# Side-chain swaps in a nanobody against prophage P2a protein 33

The target was prophage P2a protein 33, from Bacilli.

Target sequence: MRAQKKPVVIEYEVFQDTVTCFNALQDKLRLDPLRVSYHDPDHPILKIETLEGTMTANIGDYIIKGVRGELYPCKPDIFKQTYDLLD

Starting nanobody, numbered sequentially along the chain: EVQLVESGGGLVQAGGSLRLSCAASGFTVSDDNIGWYRQAPGKQRVVVASIYDNGETYYPDSVKGRFTISRDNAKNTVYLQMNSLKPEDTAVYYCAKIDREYYNKYHWGQGTQVTVSS

Structure prediction before any mutation:
């Protein structure tokens, strides 16, 4: 039995340690910037709650909002291999 | 038991200033990330200031340059200094932290009303 996945459009932001990114996280993804951790100040991480548990994003990772509103991180090379940019 | 208690809200004319206080108990404010949030009627609750355990701060563009978050570790208290207030700053203001064990859970204060009249 074979099937082809229907195409879907997702929203995303690239995690950066900037006010512009933090505004986009809050306004577009509804992700609170308070979830950024500076425990290692040279490598801030963003903690994301998923159905699989808490995942982390590093600077430069893509934060994807799926069609059901679920958030998850994605490495840049994986994102580029699996998505076409529409904008 | 983690508790956060806001105070210092009130009625102020546009262009005025207020200082909100968030008295914390059950944890040390310098060990956690603490945020100030506001919610206007019919709107979502949004962050307006954060102070991280390393002392760094965050402000959205809507308040940057007007609002300042700070902490007094001796009093275990976090402050929000609000200057150049505008009618659109009218909201209930909350302080909050994320639970260290259940990191999808927030601890909220009861809120303090800020009303800015023109």
């Amino acid at each position: 039995m074979r099937a082809q996945k229907k195409p879907v459009v997702i929203e995303y932001e690239v995690f950066q340690d900037t006010v512009t990114c933090f505004n986009a996280l809050q306004d577009k993804l509804r992700l609170d910037p308070l979830r950024v951790s500076y425990h290692d100040p040279d490598h801030p991480i963003l903690k994301i709650e998923t159905l699989e548990g808490t995942m982390t994003a590093n600077i430069g990772d893509y934060i994807i909002k799926g069609v059901r509103g679920e958030l998850y991180p994605c490495k840049p090379d994986i994102f580029k291999q699996t998505y076409d940019l529409l904008d | 038991e983690v508790q956060l208690v806001e105070s210092g809200g009130g009625l102020v004319q546009a262009g005025g200033s207020l200082r909100l206080s968030c008295a914390a108990s059950g944890f040390t404010v310098s060990d956690d990330n603490i945020g100030w949030y506001r919610q206007a009627p019919g709107k979502q609750r949004v962050v307006v200031a954060s102070i991280y355990d390393n002392g760094e701060t965050y402000y959205p563009d809507s308040v940057k340059g007007r609002f300042t978050i700070s902490r007094d570790n001796a009093k275990n208290t976090v402050y929000l200094q609000m200057n150049s207030l505008k009618p659109e700053d009218t909201a209930v203001y909350y302080c909050a932290k994320i639970d260290r064990e259940y990191y999808n859970k927030y601890h909220w204060g009861q809120g303090t009303q800020v009303t800015v009249s023109s």

All structures and binding effects described here, however plausible, were computed rather than measured.

## Y52R/N54S

With Y52R/N54S, predicted binding suffered greatly. In the binder's CDR2 loop, Tyr52 had hydrogen-bonded to the backbone of target Pro33 and rested against Leu34, Val36 and Tyr38, while binder Asn54 also met Tyr38. The variant could not be placed reliably, and neither swap could be blamed alone.

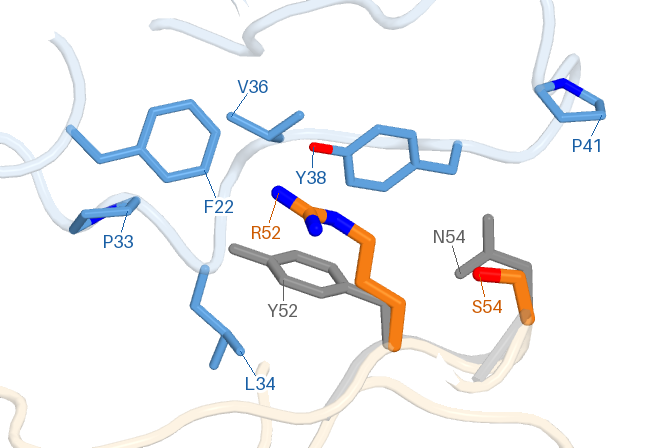
Y52R/N54S laid onto the earlier pose near target Pro33, Leu34, Val36 and Tyr38, with old side chains gray, new ones orange and target residues blue. The close-ups each come from a single predicted structure, whose polar contacts are dashed; a bond that most other predictions lack is treated as absent in the text.

## G35W

Carrying G35W, the binder was predicted to grip the target far worse. Its Gly35, in CDR1, had only grazed target Leu34. No dependable pose emerged with tryptophan, perhaps because there was no room for its rings.

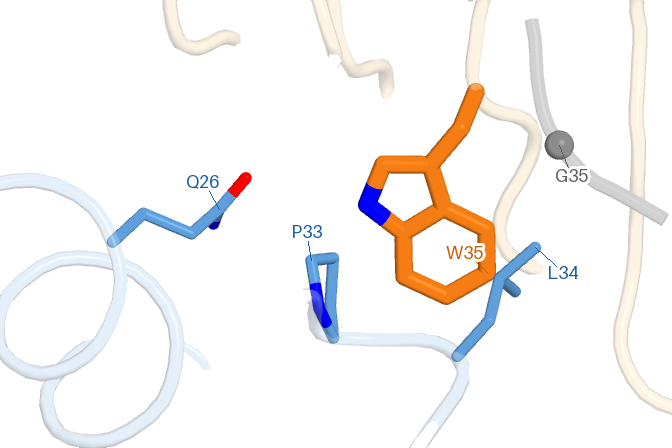
G35W beside target Gln26, Pro33 and Leu34.

## Y58A

Introducing Y58A sharply decreased predicted affinity. Binder Tyr58, in CDR2, had lain against target Phe22 and Pro33 and hydrogen-bonded to Asn23. The variant's placement was uncertain, but alanine's methyl group was probably too small to cover that nonpolar patch.

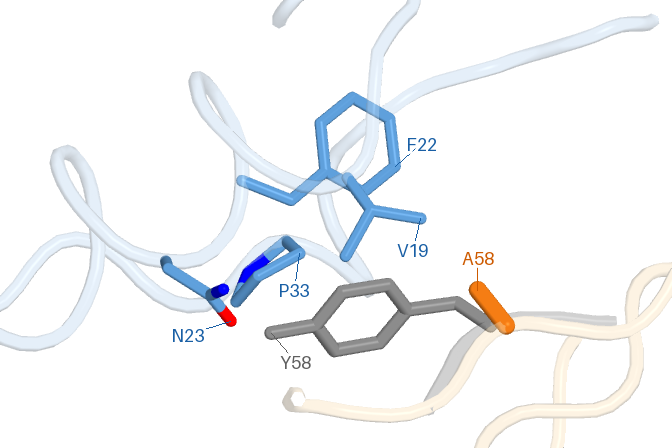
Y58A laid onto the earlier pose near target Phe22, Asn23 and Pro33.

## G35Y

When G35Y was introduced, the result was much looser modelled binding. Glycine's light touch on target Leu34 gave way to an unresolved interface. This second aromatic replacement reinforced the inference that binder position 35 could not accommodate bulk.

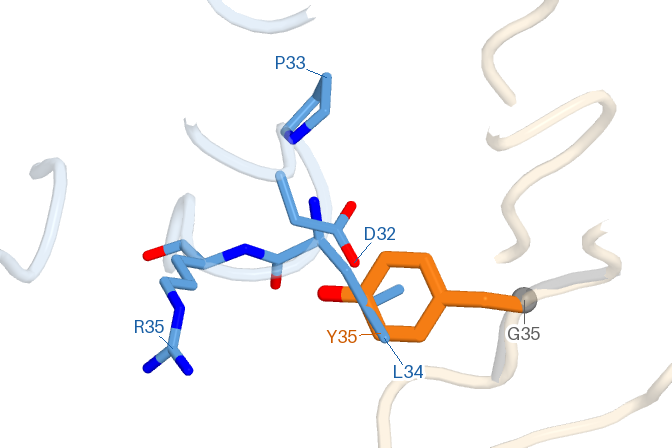
G35Y laid onto the earlier pose near target Asp32, Pro33, Leu34 and Arg35.

## Y52L/E56M

Under Y52L/E56M, predicted binding was worse. Methionine removed the negative charge that binder Glu56, in CDR2, had held near target Asp17, but leucine could not reproduce the hydrogen bond from binder Tyr52 to target Pro33. Without a trustworthy pose, the balance between these effects remained unclear.

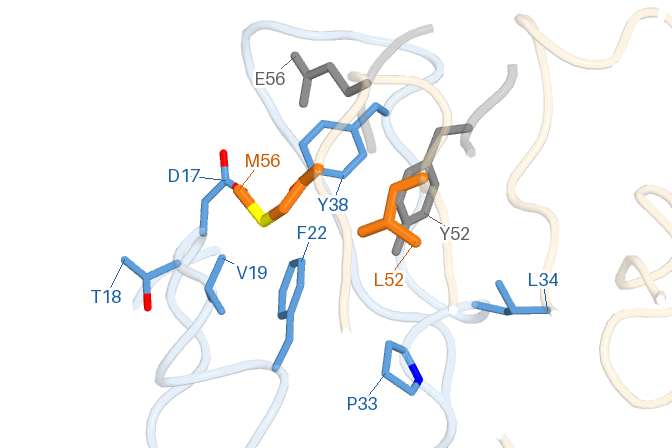
Y52L/E56M beside target Asp17, Pro33, Leu34 and Tyr38.

## Y52R

As for Y52R alone, computed binding suffered, and the binder found no clear placement. A flexible, charged arginine was probably a poor substitute for a ring against target Leu34, Val36 and Tyr38. The loss was smaller than with Y52R/N54S, suggesting that serine had added a cost there.

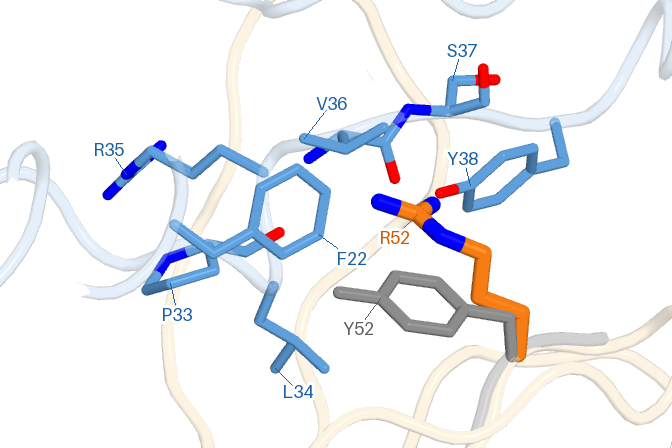
Y52R laid onto the earlier pose near target Pro33, Leu34, Val36 and Tyr38.

## Y52L/N54W

With Y52L/N54W, the binder was expected to hold the target far more weakly. Both original residues had leaned on target Tyr38, and the new contacts could not be established. Losing tyrosine's ring and hydroxyl, crowding by tryptophan, or both may have been responsible.

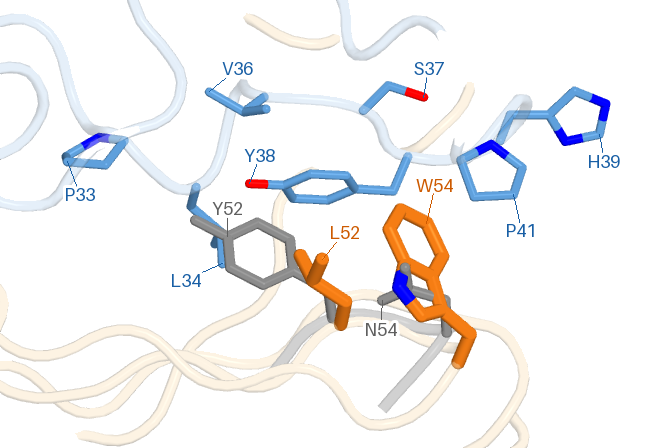
Y52L/N54W laid onto the earlier pose near target Pro33, Val36, Tyr38 and His39.

## N33F/Y103N

Introducing N33F/Y103N greatly lowered predicted affinity. Binder Asn33, in CDR1, had hydrogen-bonded to the backbone of target Leu34 and Val36, which a phenylalanine side chain cannot do. Binder Tyr103, in CDR3, had contacted target Glu49 and Thr54 and bonded through its backbone to Arg35. The variant had no settled pose, and the two effects could not be separated.

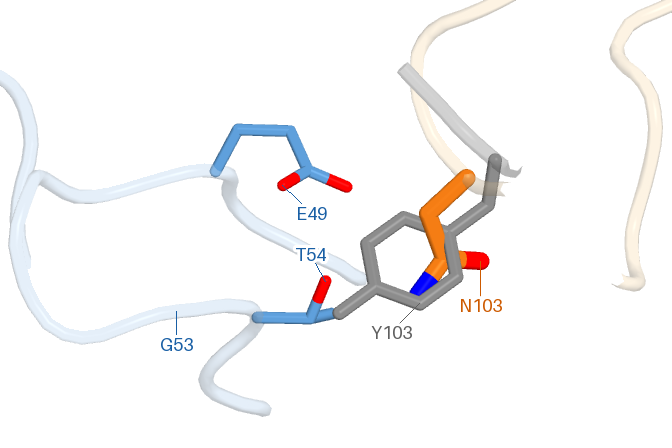
Y103N laid onto the earlier pose near target Glu49, Gly53 and Thr54.

## N54V/Y58F

Making N54V/Y58F gave tighter predicted binding. Binder Val54 met target Tyr38 as asparagine had, and binder Phe58 stayed against target Phe22 and Pro33 while giving up the hydrogen bond to Asn23. Binder Glu56 also no longer lay close to target Asp17.

Set beside Y58A, this suggested that the ring at position 58 mattered more than the hydroxyl, although neither swap could be credited alone. The variant replaced the starting design as the current lead.

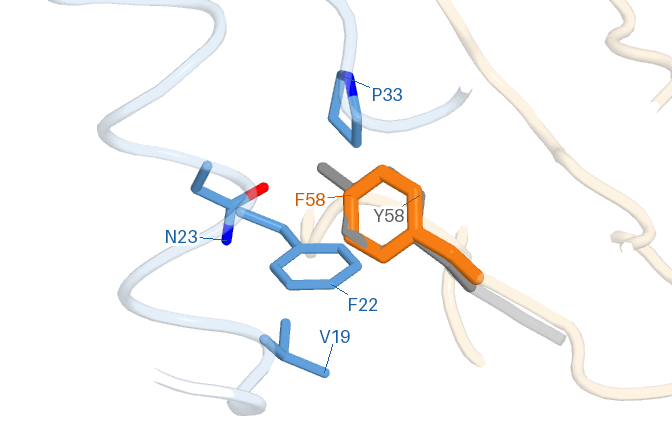
Y58F beside target Val19, Phe22, Asn23 and Pro33.

## Y52R added to N54V/Y58F

Under Y52R, modelled binding was far worse than in the current lead. Again no credible pose emerged, suggesting that the neighboring swaps had not made binder Tyr52's contacts with target Pro33, Leu34, Val36 and Tyr38 dispensable.

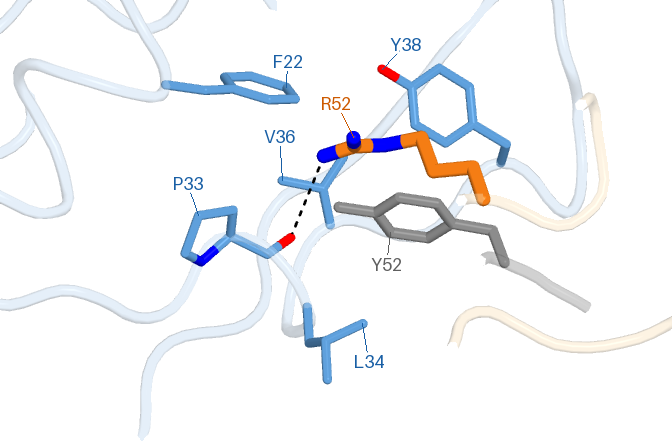
Y52R beside target Phe22, Pro33, Leu34, Val36 and Tyr38.

## D53E/V54N

In the case of D53E/V54N, predicted binding improved. Binder Asp53, in CDR2, had made no lasting contact, whereas the longer glutamate brushed target Ser37 and His39. The restored binder Asn54 met target Tyr38, as valine had. These small differences did not clearly explain the gain. The current lead now carried D53E/Y58F.

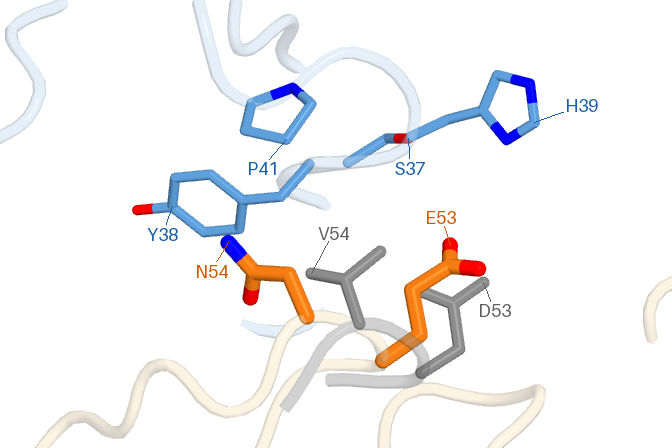
D53E/V54N beside target Ser37, Tyr38, His39 and Pro41.

## Y52I

With Y52I, the binder's predicted grip was far weaker. Isoleucine retained contact with target Val36 and Tyr38 but lost Phe22, Pro33 and Leu34, including the hydrogen bond to the Pro33 backbone.

Elsewhere, binder Glu53 and Asn54 gained hydrogen bonds to target Tyr38, and binder Phe58 reached target Val19. However, the binder's framework residues Gln44 and Val47 lost their hold on target Arg30 and Gln26, respectively. Tyrosine may therefore have helped to orient the whole nanobody.

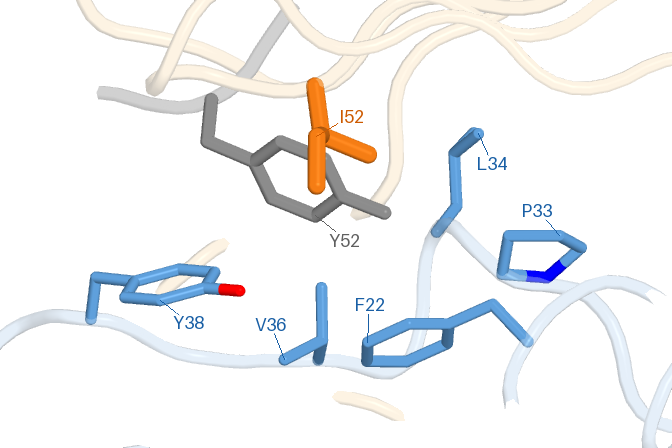
Y52I beside target Phe22, Pro33, Leu34, Val36 and Tyr38.

## Y52N

Introducing Y52N steeply reduced computed affinity and left the pose in doubt. Asparagine can donate a hydrogen bond, but it was probably too short to reach the backbone of target Pro33 and too polar to replace the ring against Phe22, Leu34 and Val36.

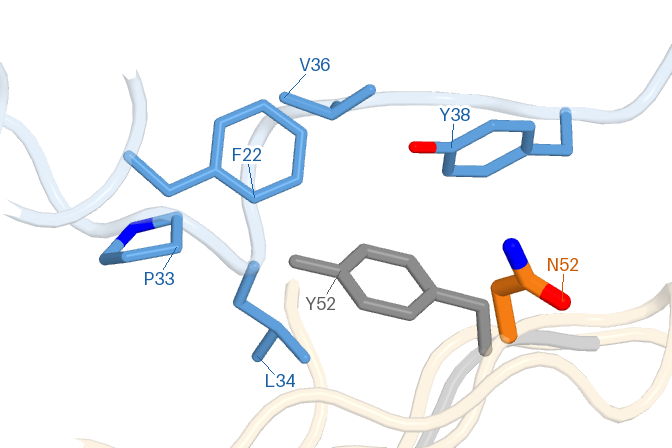
Y52N beside target Phe22, Pro33, Leu34, Val36 and Tyr38.

## N33W/F58R

When N33W/F58R was made, much looser predicted binding followed, with no reliable placement. The binder lost the Asn33 amide that had bonded to the target backbone and the Phe58 ring that had covered target Phe22, Asn23 and Pro33. Either bulk at the first site or charge at the second could have been responsible.

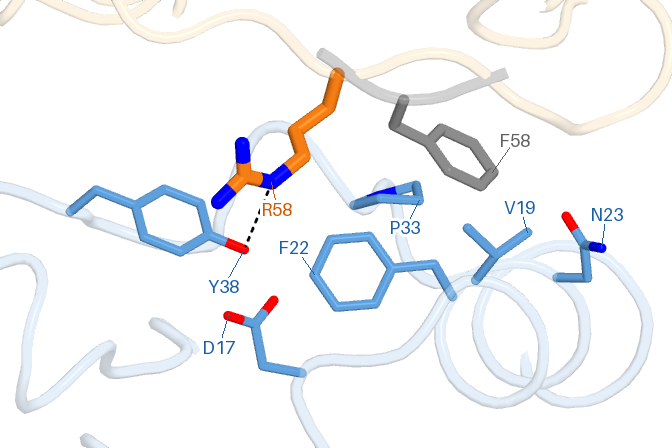
F58R beside target Val19, Phe22, Asn23 and Pro33.

## Y103T

Under Y103T, predicted binding was essentially unaffected. Binder Tyr103 had touched target Glu49 and made a backbone hydrogen bond to Arg35, whereas threonine kept no persistent contact. Those interactions apparently contributed little, and the swap was not retained.

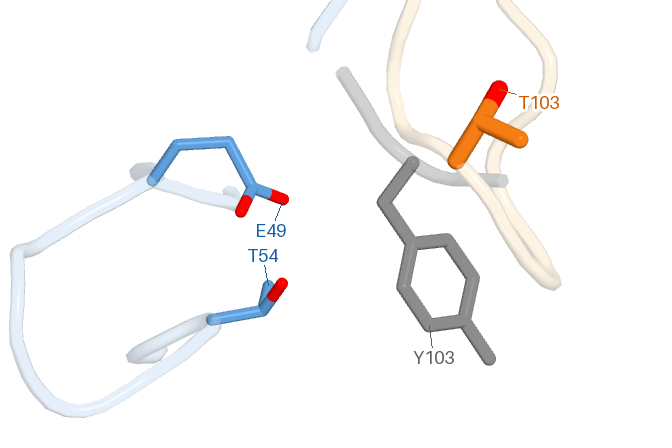
Y103T beside target Glu49 and Thr54.

## N33F/Y103E

As for N33F/Y103E, modelled binding suffered severely, and the interface could not be resolved. The tolerance of Y103T cast suspicion on the loss of binder Asn33's bonds to target Leu34 and Val36. However, the new glutamate might also have been repelled by target Glu49.

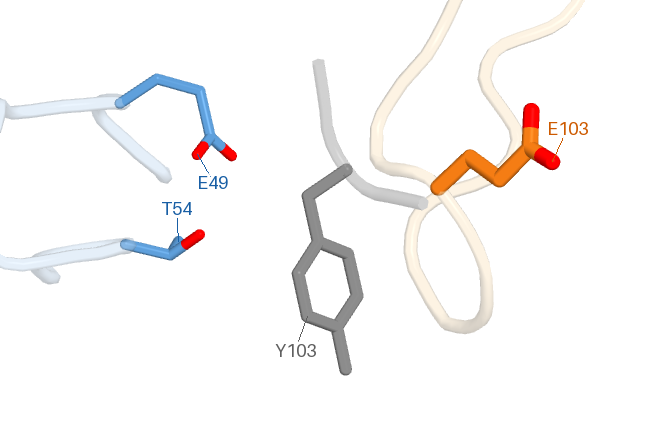
Y103E laid onto the earlier pose near target Glu49 and Thr54.

## E56K

With E56K, the binder was predicted to grip the target better. In the current lead, Glu56 had only skimmed target Tyr38. Lysine lay against that residue, hydrogen-bonded to it and formed a salt bridge with target Asp17. A long, positive side chain appeared to suit this pairing of an aromatic ring and an acid, and E56K joined the current lead.

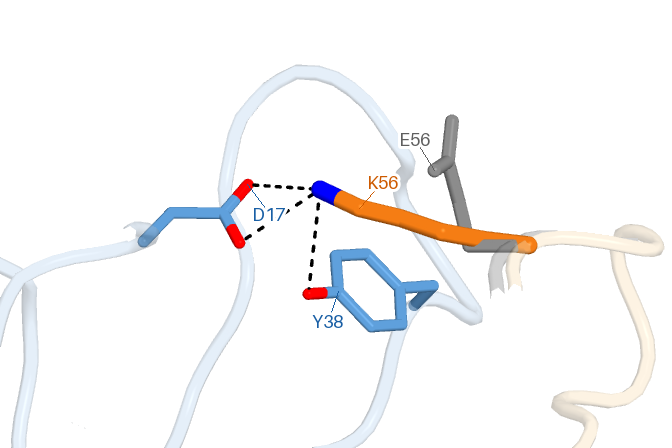
E56K beside target Asp17 and Tyr38.

## Y106H

Introducing Y106H decreased predicted affinity. At this CDR3 position, histidine preserved the hydrogen bond to target Asp32 but lost tyrosine's contact with Arg35, and binder Tyr103 parted from target Glu49. The larger ring probably supplied useful packing beyond the hydrogen bond.

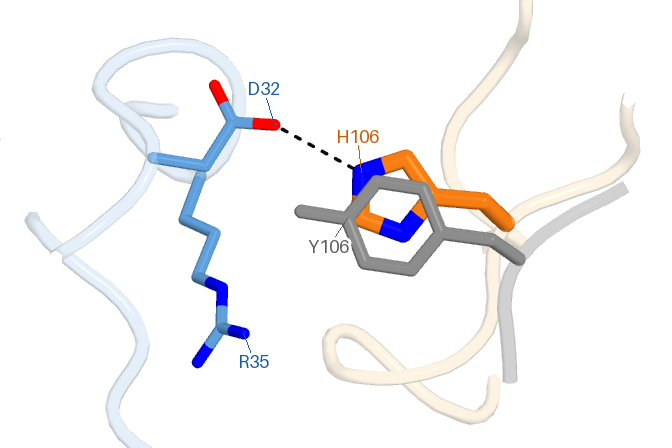
Y106H beside target Asp32 and Arg35.

## E53R/N104D

When E53R/N104D was introduced, predicted binding held roughly steady. Binder Arg53 hydrogen-bonded to target His39, which glutamate had only grazed. In CDR3, Asn104 had rested on target Glu49, whereas aspartate made only glancing contact with it and Arg35. Binder Tyr103 also gained contact with target Thr54. Gains and losses may have cancelled, and neither swap was kept.

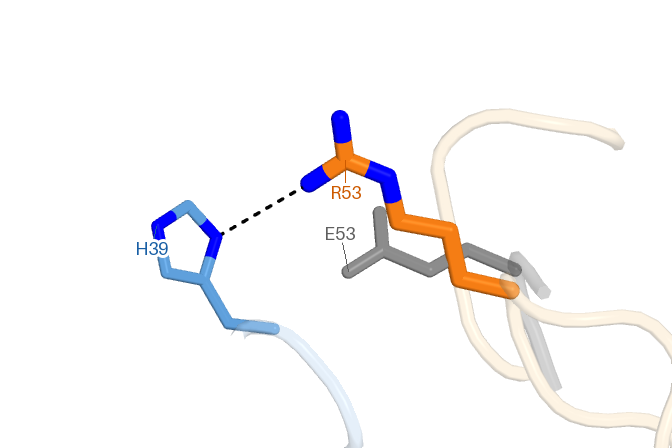
E53R beside target His39.

## D53E/E56K/Y58F

The best design overall carried D53E/E56K/Y58F. It was predicted to bind far better than the starting nanobody, and its interface was modelled with confidence.

Final sequence: EVQLVESGGGLVQAGGSLRLSCAASGFTVSDDNIGWYRQAPGKQRVVVASIYENGKTFYPDSVKGRFTISRDNAKNTVYLQMNSLKPEDTAVYYCAKIDREYYNKYHWGQGTQVTVSS

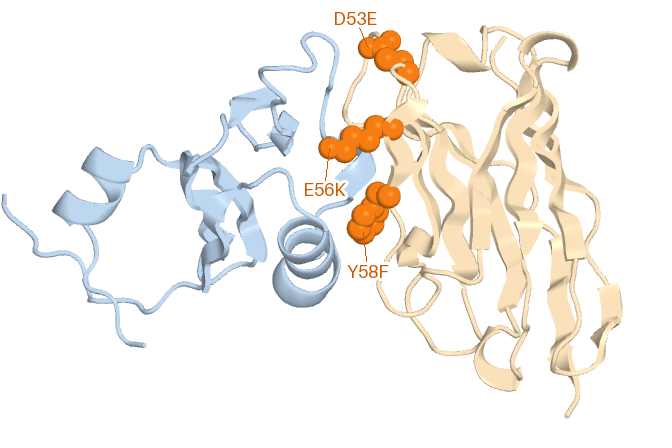
The final complex, with the target pale blue, the binder pale orange and the D53E/E56K/Y58F side chains as orange spheres.

The predictions favored an interface built around the target's stretch from Asp32 to Tyr38. Binder position 52 called for tyrosine, which combined broad packing with a hydrogen bond to the target backbone; every variant replacing it fared worse. Position 58 favored an aromatic ring against target Phe22 and Pro33, with phenylalanine sufficient. Lysine suited position 56, beside target Asp17 and Tyr38, and tyrosine outperformed histidine at 106, beside target Asp32 and Arg35.

The predictions also favored keeping binder Gly35 and Asn33, although the latter was never changed alone. Position 103 tolerated threonine, and the preferences at 53 and 54 remained uncertain. Contacts from binder Tyr37, Gln44, Arg45, Val47, Asp61 and Ile98 completed the interface but went untested. The changes to avoid were aromatic bulk at 35 and probably 33, an acid in place of lysine at 56, and the loss of the ring at 52 or 58.